Fitting a nanobody to a sigma factor domain protein

How does one binder suit both a greasy helical surface and an acidic loop? Nonpolar side chains call for a close fit that excludes water, while charges and exposed backbone need polar partners. This site combines the two, on an RNA polymerase sigma factor 70 region 4 type 2 domain-containing protein from Sphingomonadaceae.

Target sequence: MTGIDEDPDRIRAAVAALPEPMRSVFRLHSADGLDYPTIGNRLGISVCEVERQLAAAIVEIGRTLSNAPDG

Starting nanobody: QLQLVESGGGLVQPGGSLRLSCEASGFTVSQAWMGWYRQAPGKQRELVAFIASSGVTSYADSVKGRFTISRDNAKNTVYLQMNSLRPEDTAIYYCAKVVFPRSGGRLRLKRYWGKGTPVTVSS

Modelled complex:
Amino acid sequence: MTGIDEDPDRIRAAVAALPEPMRSVFRLHSADGLDYPTIGNRLGISVCEVERQLAAAIVEIGRTLSNAPDG
Amino acid sequence: QLQLVESGGGLVQPGGSLRLSCEASGFTVSQAWMGWYRQAPGKQRELVAFIASSGVTSYADSVKGRFTISRDNAKNTVYLQMNSLRPEDTAIYYCAKVVFPRSGGRLRLKRYWGKGTPVTVSS
Repeated sequence: MTGIDEDPDRIRAAVAALPEPMRSVFRLHSADGLDYPTIGNRLGISVCEVERQLAAAIVEIGRTLSNAPDG
Repeated sequence: QLQLVESGGGLVQPGGSLRLSCEASGFTVSQAWMGWYRQAPGKQRELVAFIASSGVTSYADSVKGRFTISRDNAKNTVYLQMNSLRPEDTAIYYCAKVVFPRSGGRLRLKRYWGKGTPVTVSS
């Protein structure tokens, strides 16, 4: 079984549509490569909250990708 | 060799309950981000429930209060308890390992899928 990558343009659009702080957390983690403690320090939130926001972002990205037409 | 095998789907009346299971091999579920997705006919797959490696959970609004994701680390298995089922919950349900790599640039999301288990909610 091989993993399936999502279309980068669709990911970029879905991430841009996220509300804050989800968008900042997801970008700092996935685009900028920062670890949870560094993200937490920058945003003034706990490591637990960073992870909660990241999980919520993944759910919201999934909703947005389900609603968007295939381009 | 990563494998995900779902089971527990079936036909159930509205208001009923089902528990789906996802047995994983080739990786440790407690060290992974695991999700349940569903796909109704003619629609794209949507994430309905998610459990982070730490145990933190998140749910789609449409299933909050009705569905519960959990895991049994000794059995390397993820569960989805579905209560108060509705006809709109009818779908093929897929277990997934979800990876969002720290890339230092390009945004990436990768998913590893199981075979799916069908759930029909109908009178």

All structures and binding effects here come from computation, not measurement. Numbering runs sequentially along each chain, without an antibody scheme. Every replacement is in the nanobody, whose binding loops are CDR1, CDR2 and CDR3. Each design is built on and compared with the working design, the best so far.

1. What follows from changing lysine 110 to arginine and arginine 111 to threonine? In CDR3, Lys110 rests on target Gly3, while Arg111 pairs its backbone with target Ile4 and forms a salt bridge with Glu6. Prediction: The pair should boost binding, and this becomes the working design. Arg110 adds a salt bridge to target Asp5; Thr111 gives up Glu6 but keeps the backbone bond. The new charge pairing may outweigh the old.

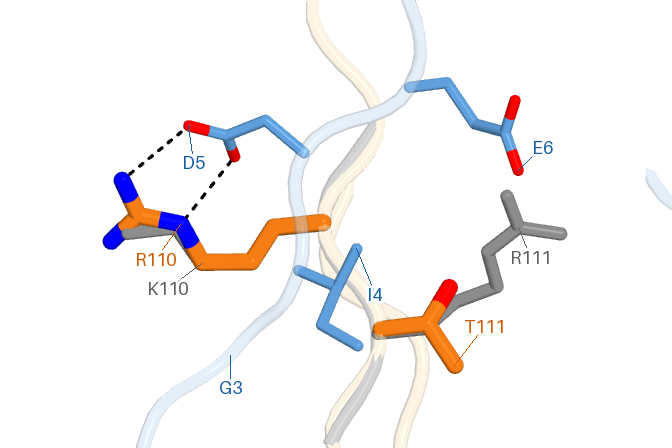
Lysine 110 to arginine and arginine 111 to threonine, with old side chains gray, new ones orange, and target Gly3, Ile4, Asp5 and Glu6 blue. Throughout, dashed lines are the polar contacts of just the one model drawn; a bond that most other predictions lack is treated as absent in the text.

2. What about serine 58 to aspartate, arginine 102 to proline and threonine 111 to isoleucine? Ser58 in CDR2 touches target Ala55, Arg102 in CDR3 meets target His29, Gly33 and Asp35, and Thr111 bonds to target Ile4. Prediction: These replacements are predicted to diminish binding and are dropped. No reliable pose emerges, so distortion of the loop by proline is only a guess.

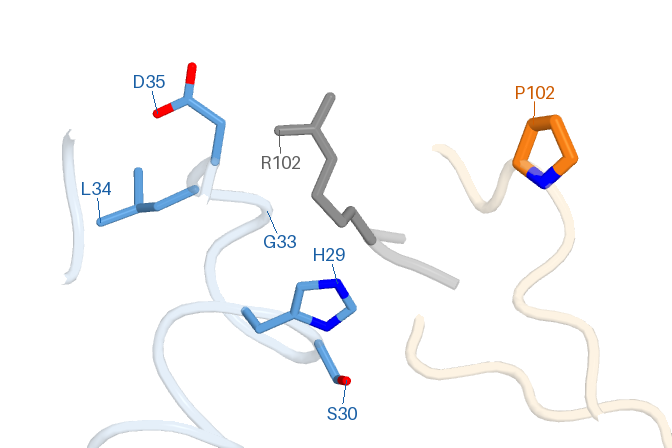
Arginine 102 to proline, overlaid on the working design's pose near target His29, Gly33 and Asp35.

3. How do arginine 110 to lysine and threonine 111 to glutamate fare? The existing pair supplies the salt bridge to target Asp5 and the backbone bond to Ile4. Prediction: Binding is expected to diminish, so the working design stands. The placement is uncertain, though glutamate could be repelled by target Asp5 and Glu6.

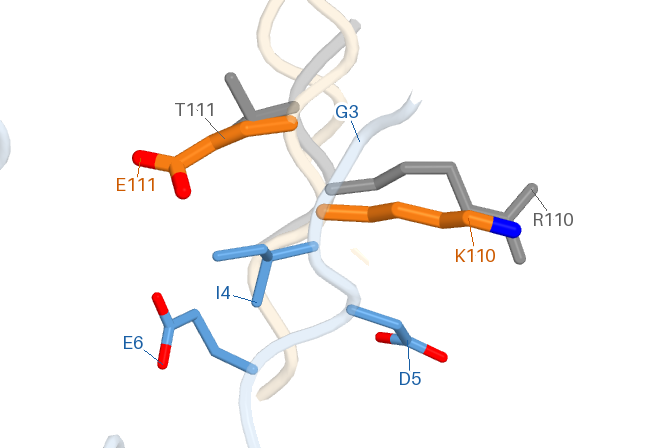
Arginine 110 to lysine and threonine 111 to glutamate beside target Gly3 through Glu6.

4. What comes of phenylalanine 50 to tryptophan, serine 103 to asparagine and arginine 110 to histidine? Phe50 in CDR2 lies against target Ala55 and Ile58, Ser103 in CDR3 hydrogen-bonds to target Ser30, and Arg110 pairs with target Asp5. Prediction: Computed binding diminishes, and none is kept. Without a trustworthy structure the cause stays open, although a mostly neutral histidine would be a poor salt-bridge partner.

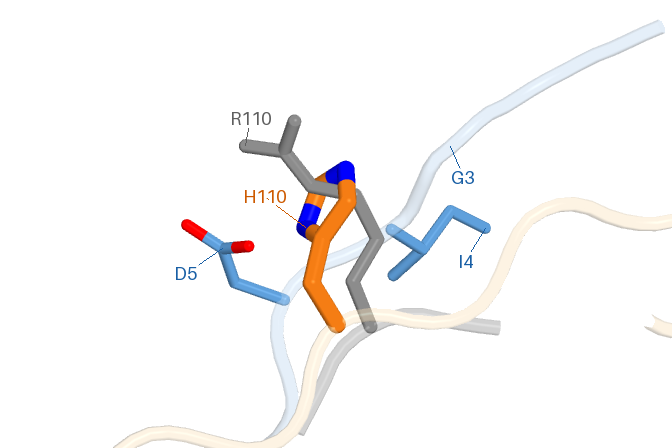
Arginine 110 to histidine with target Gly3, Ile4 and Asp5.

5. What does alanine 52 to leucine do alone? This small CDR2 residue touches target Glu51. Prediction: It is predicted to boost binding greatly, and Leu52 joins the working design. Leucine reaches target Leu54 and Ala55 as well as Glu51. Nearby, binder Trp33 trades target Ala55 for His29 and Ile58. The larger, branched hydrocarbon probably fills space against the helix that alanine leaves empty.

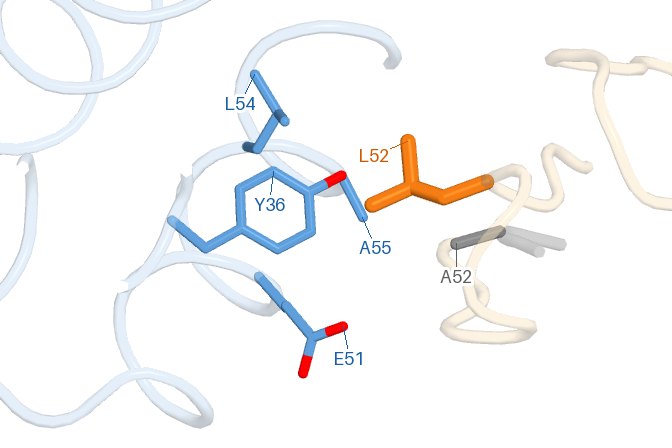
Alanine 52 to leucine among target Tyr36, Glu51, Leu54 and Ala55.

6. And phenylalanine 50 to tryptophan by itself? Phe50 now leans on target Ile58. Prediction: Modelled binding diminishes sharply, so phenylalanine stays. Tryptophan still touches Ile58, and the contacts do not explain the loss. Its larger ring may fit poorly between the binder and the helix.

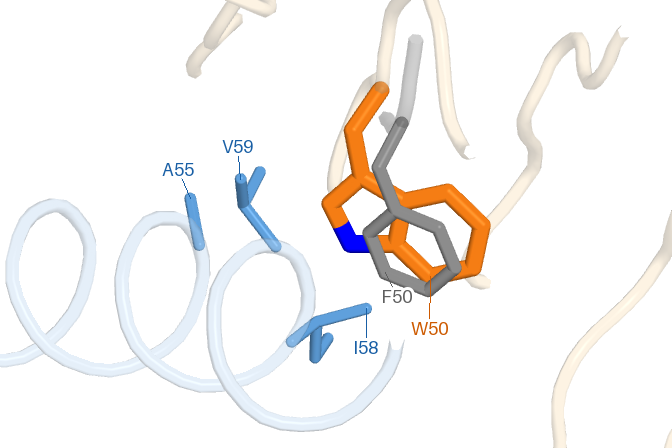
Phenylalanine 50 to tryptophan facing target Ala55, Ile58 and Val59.

7. What happens with serine 54 to glycine, serine 58 to tyrosine and threonine 111 to phenylalanine? The CDR2 serines hydrogen-bond to target Glu51 and the Ala55 backbone respectively, and Thr111 to target Ile4. Prediction: The set is expected to diminish binding strongly and is discarded. Tyr58 covers target Ala55, Ala56 and Val59, and Phe111 reaches target Glu6. However, Gly54 loses its hydrogen bond, and binder Leu47, Leu52 and Trp113 lose target Ile58, Leu54 and Ile4 respectively. The added bulk may displace established packing.

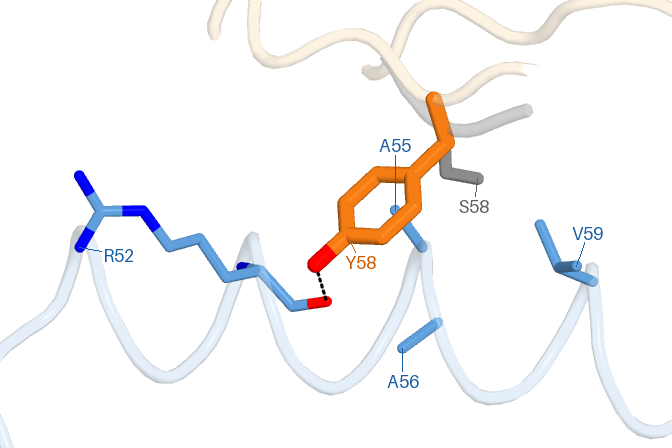
Serine 58 to tyrosine beside target Arg52, Ala55, Ala56 and Val59.

8. Where do phenylalanine 50 to arginine, serine 58 to threonine and arginine 102 to tryptophan lead? Phe50 touches target Ile58, Ser58 target Ala55 and Val59, and Arg102 target Ala31. Prediction: Predicted binding diminishes greatly, leaving the working design unchanged. The complex has no dependable arrangement. Putting a charge against nonpolar Ile58 is one plausible cost, but its share cannot be separated.

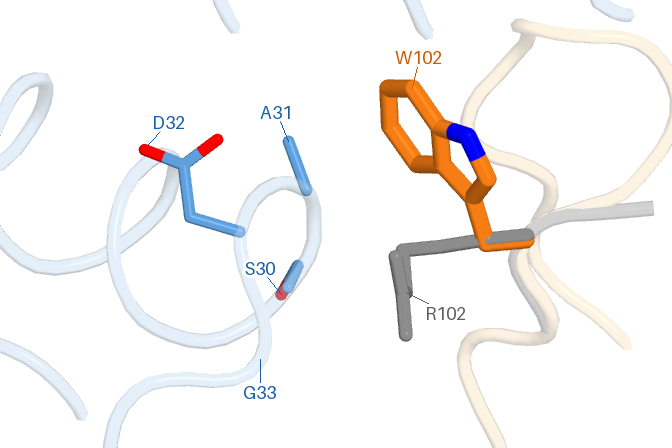
Arginine 102 to tryptophan near target Ser30 through Gly33.

9. What is the effect of valine 56 to threonine with arginine 110 to lysine? Val56 in CDR2 touches target Glu51, and Arg110 meets target Gly3 and Asp5. Prediction: Computed binding stays about level, and neither is adopted here. Thr56 adds a hydrogen bond to Glu51, while Lys110 preserves the salt bridge. Either positive side chain appears workable in this setting.

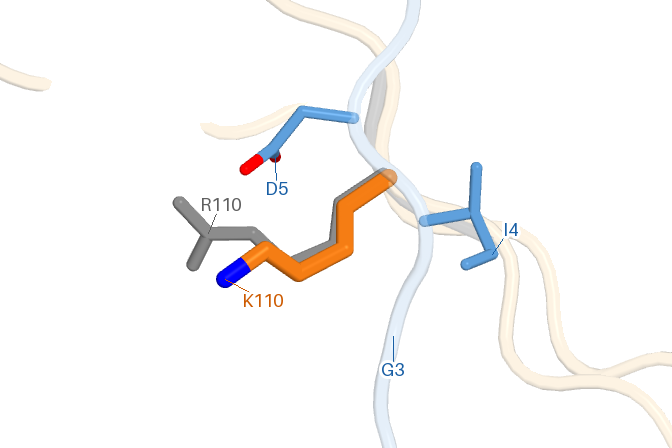
Arginine 110 to lysine alongside target Gly3, Ile4 and Asp5.

10. How does the site respond to phenylalanine 100 to histidine? This CDR3 ring sits against target Phe26, Ser30 and Ile58. Prediction: The replacement is predicted to diminish binding, so Phe100 remains. Histidine keeps target Phe26 and hydrogen-bonds to His29 and Ser30, but leaves Ile58. Those bonds probably fail to repay the lost nonpolar contact and the cost of stripping water from a polar ring.

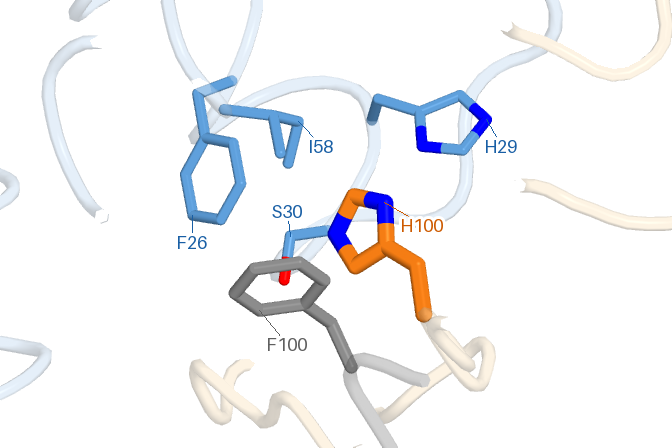
Phenylalanine 100 to histidine among target Phe26, His29, Ser30 and Ile58.

11. What of threonine 57 to isoleucine and tyrosine 59 to leucine? These CDR2 residues only graze target Ala55 and Val59 respectively. Prediction: Little change in binding is expected, and the pair is set aside. Both new side chains remain at the margin of the interface, which likely explains the indifference.

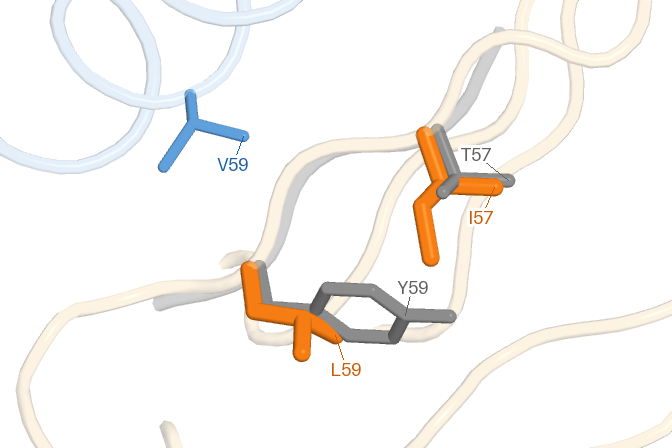
Threonine 57 to isoleucine and tyrosine 59 to leucine near target Val59.

12. What results from valine 56 to threonine, serine 58 to alanine and leucine 107 to isoleucine? Val56 touches target Glu51, Ser58 meets target Ala55 and Val59, and Leu107 in CDR3 covers target Val15, Phe26 and Ser30. Prediction: Together they are predicted to boost binding, and all enter the working design. Thr56 takes over the Glu51 hydrogen bond from binder Ser54. Ala58 rests on Ala55 without serine's hydrogen bond, and Ile107 exchanges target Ser30 for Ala31. A better nonpolar fit at 58 or 107 is plausible, since Thr56 brings no net gain in design 9, but no replacement is isolated.

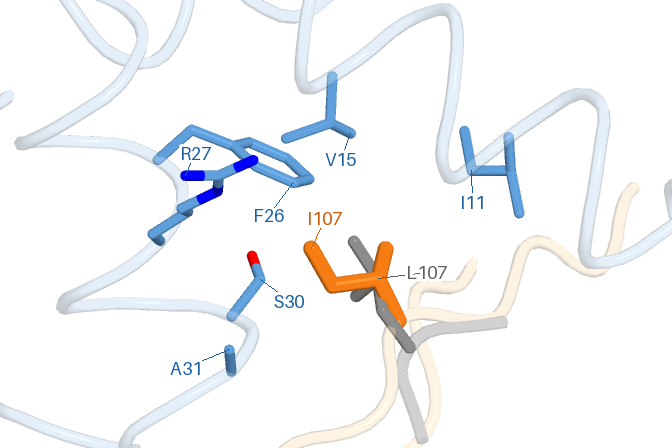
Leucine 107 to isoleucine with target Val15, Phe26, Ser30 and Ala31.

13. How do phenylalanine 50 to arginine, tyrosine 59 to phenylalanine and arginine 110 to glycine combine? Phe50 contacts target Ile58, Tyr59 skims target Val59, and Arg110 pairs with target Asp5. Prediction: Binding is computed to diminish steeply, and the set is rejected. The pose is too uncertain to read, but removing both an aromatic contact and a salt bridge could account for it.

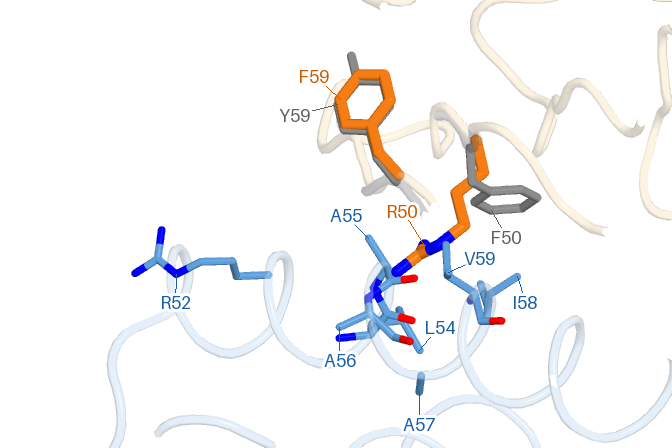
Phenylalanine 50 to arginine and tyrosine 59 to phenylalanine, overlaid on the working design's pose by target Ala55, Ile58 and Val59.

14. What follows from glycine 105 to valine, leucine 109 to histidine and threonine 111 to valine? These CDR3 residues pair their backbones with target Ala31, Glu6 and Ile4 respectively, and Leu109 also touches target Ile11. Prediction: They should diminish binding greatly and are not retained. His109 and Val111 keep their contacts, but Val105 loses Ala31 and binder Ile107 slips off target Val15. Valine may disfavor a turn that glycine allows, and histidine may suit Ile11 poorly.

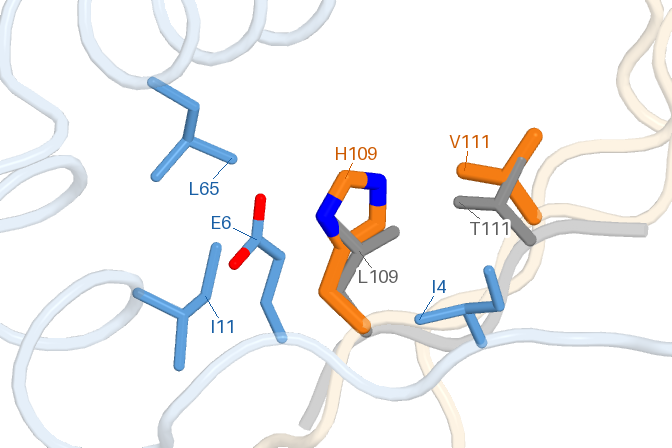
Leucine 109 to histidine and threonine 111 to valine with target Ile4, Glu6, Ile11 and Leu65.

15. What about tryptophan 33 to aspartate, proline 101 to tyrosine and threonine 111 to isoleucine? Trp33 in CDR1 spans target His29, Leu54 and Ile58, Pro101 in CDR3 has no lasting partner, and Thr111 bonds to target Ile4. Prediction: Modelled binding is roughly unchanged, so the working design holds. Asp33 makes no stable contact, Tyr101 hydrogen-bonds to target Asp5, and Ile111 keeps the backbone bond. The new hydrogen bond and extra CDR2 packing may offset the missing ring.

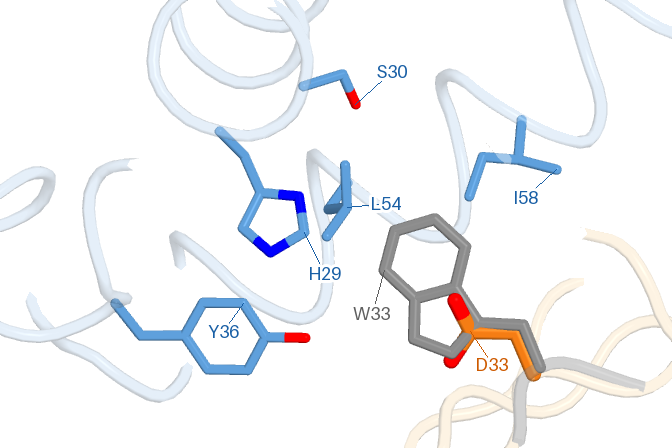
Tryptophan 33 to aspartate near target His29, Tyr36, Leu54 and Ile58.

16. How does phenylalanine 100 to histidine fare in the present working design? Phe100 here touches target Phe26 and Ile58. Prediction: It is expected to diminish binding severely, and phenylalanine again stays. Histidine leaves both partners for target His29 and Ser30, this time without hydrogen bonds. That strengthens the inference that this spot needs a nonpolar side chain.

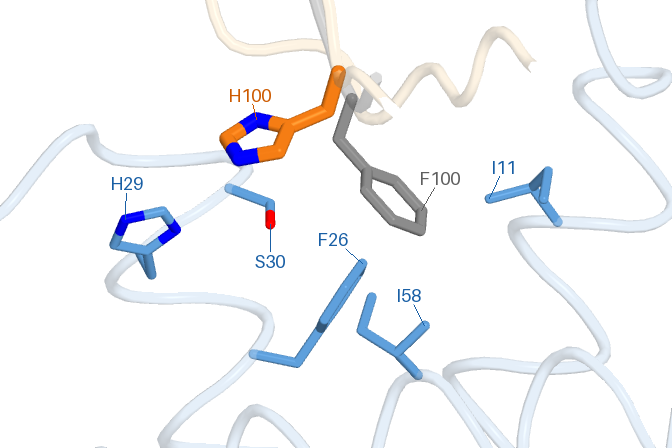
Phenylalanine 100 to histidine with target Ile11, Phe26, His29, Ser30 and Ile58.

17. What does leucine 109 to methionine do? Leu109 bonds to the backbone of target Glu6 and lies against Glu6 and Ile11. Prediction: Computed binding hardly moves, and leucine is kept. Methionine preserves these contacts and extends to target Leu65. Its greater flexibility may cancel the value of that reach.

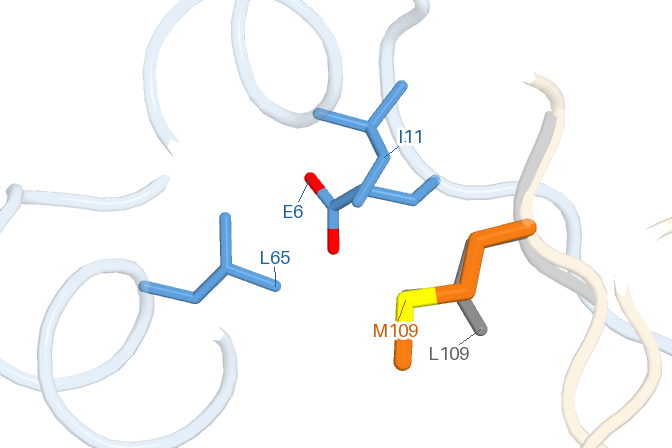
Leucine 109 to methionine beside target Glu6, Ile11 and Leu65.

18. What comes of tryptophan 33 to tyrosine with leucine 52 to phenylalanine? Trp33 covers target His29, Leu54 and Ile58, and Leu52 target Glu51, Leu54 and Ala55. Prediction: The pair is predicted to diminish binding greatly and is dropped. Tyr33 holds only His29, adding a hydrogen bond, while Phe52 shifts from Glu51 to Ile58. Since design 15 tolerates losing Trp33, the rigid ring at 52 is a suspect, though neither change is tested alone.

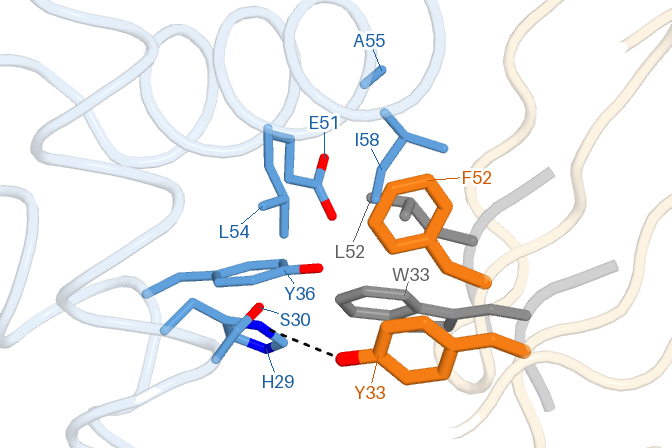
Leucine 52 to phenylalanine and tryptophan 33 to tyrosine among target His29, Glu51, Leu54, Ala55 and Ile58.

19. Where do leucine 52 to lysine, serine 54 to tyrosine and arginine 102 to serine lead? Leu52 sits on target Glu51, Leu54 and Ala55, Ser54 brushes target Tyr36 and Glu51, and Arg102 scarcely reaches target Gly33. Prediction: Expected binding diminishes sharply, and none is carried forward. Lys52 and Tyr54 settle on Tyr36, Ser102 bonds to target Ser30, and binder Thr56 loses its Glu51 hydrogen bond. Abandoning leucine's nonpolar patch probably contributes.

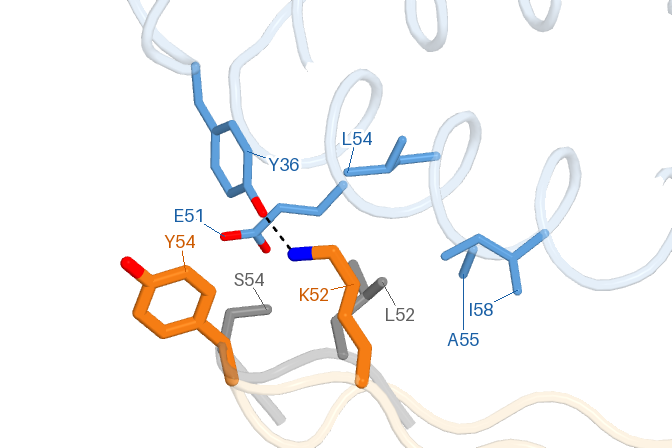
Leucine 52 to lysine and serine 54 to tyrosine near target Tyr36, Glu51, Leu54 and Ala55.

The best overall is design 12, which has a confidently modelled interface and is predicted to bind far better than the start. It carries alanine 52 to leucine, valine 56 to threonine, serine 58 to alanine, leucine 107 to isoleucine, lysine 110 to arginine and arginine 111 to threonine.

Final nanobody: QLQLVESGGGLVQPGGSLRLSCEASGFTVSQAWMGWYRQAPGKQRELVAFILSSGTTAYADSVKGRFTISRDNAKNTVYLQMNSLRPEDTAIYYCAKVVFPRSGGRIRLRTYWGKGTPVTVSS

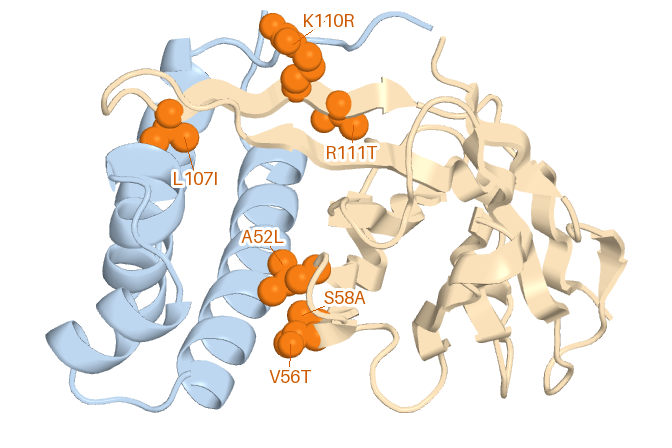
The whole final complex, with the target pale blue, the nanobody pale orange and side chains that differ from the start as orange spheres.

What does this target want from a binder? The predictions favor well-sized nonpolar side chains over target Phe26, Leu54, Ala55 and Ile58. The clearest evidence is for binder Leu52, Phe50 and Phe100, each tested by a single replacement. Binder Trp33 shares this surface but appears replaceable when other changes accompany it. Binder Thr56, Ala58 and Ile107 are favored as a group, offering a hydroxyl to target Glu51, a small side chain to Ala55 and a branched hydrocarbon to Val15 and Phe26.

Along the target's acidic loop, the predictions favor backbone pairing through binder positions 109 and 111, leucine or methionine at 109, and a positive charge at 110 facing target Asp5. They argue against tryptophan at binder position 50 and histidine at 100. Less certainly, because the evidence comes from combinations, they disfavor charge at 50 or 52, aromatic bulk at 52 or 58, an acid at 111 and the loss of Gly105.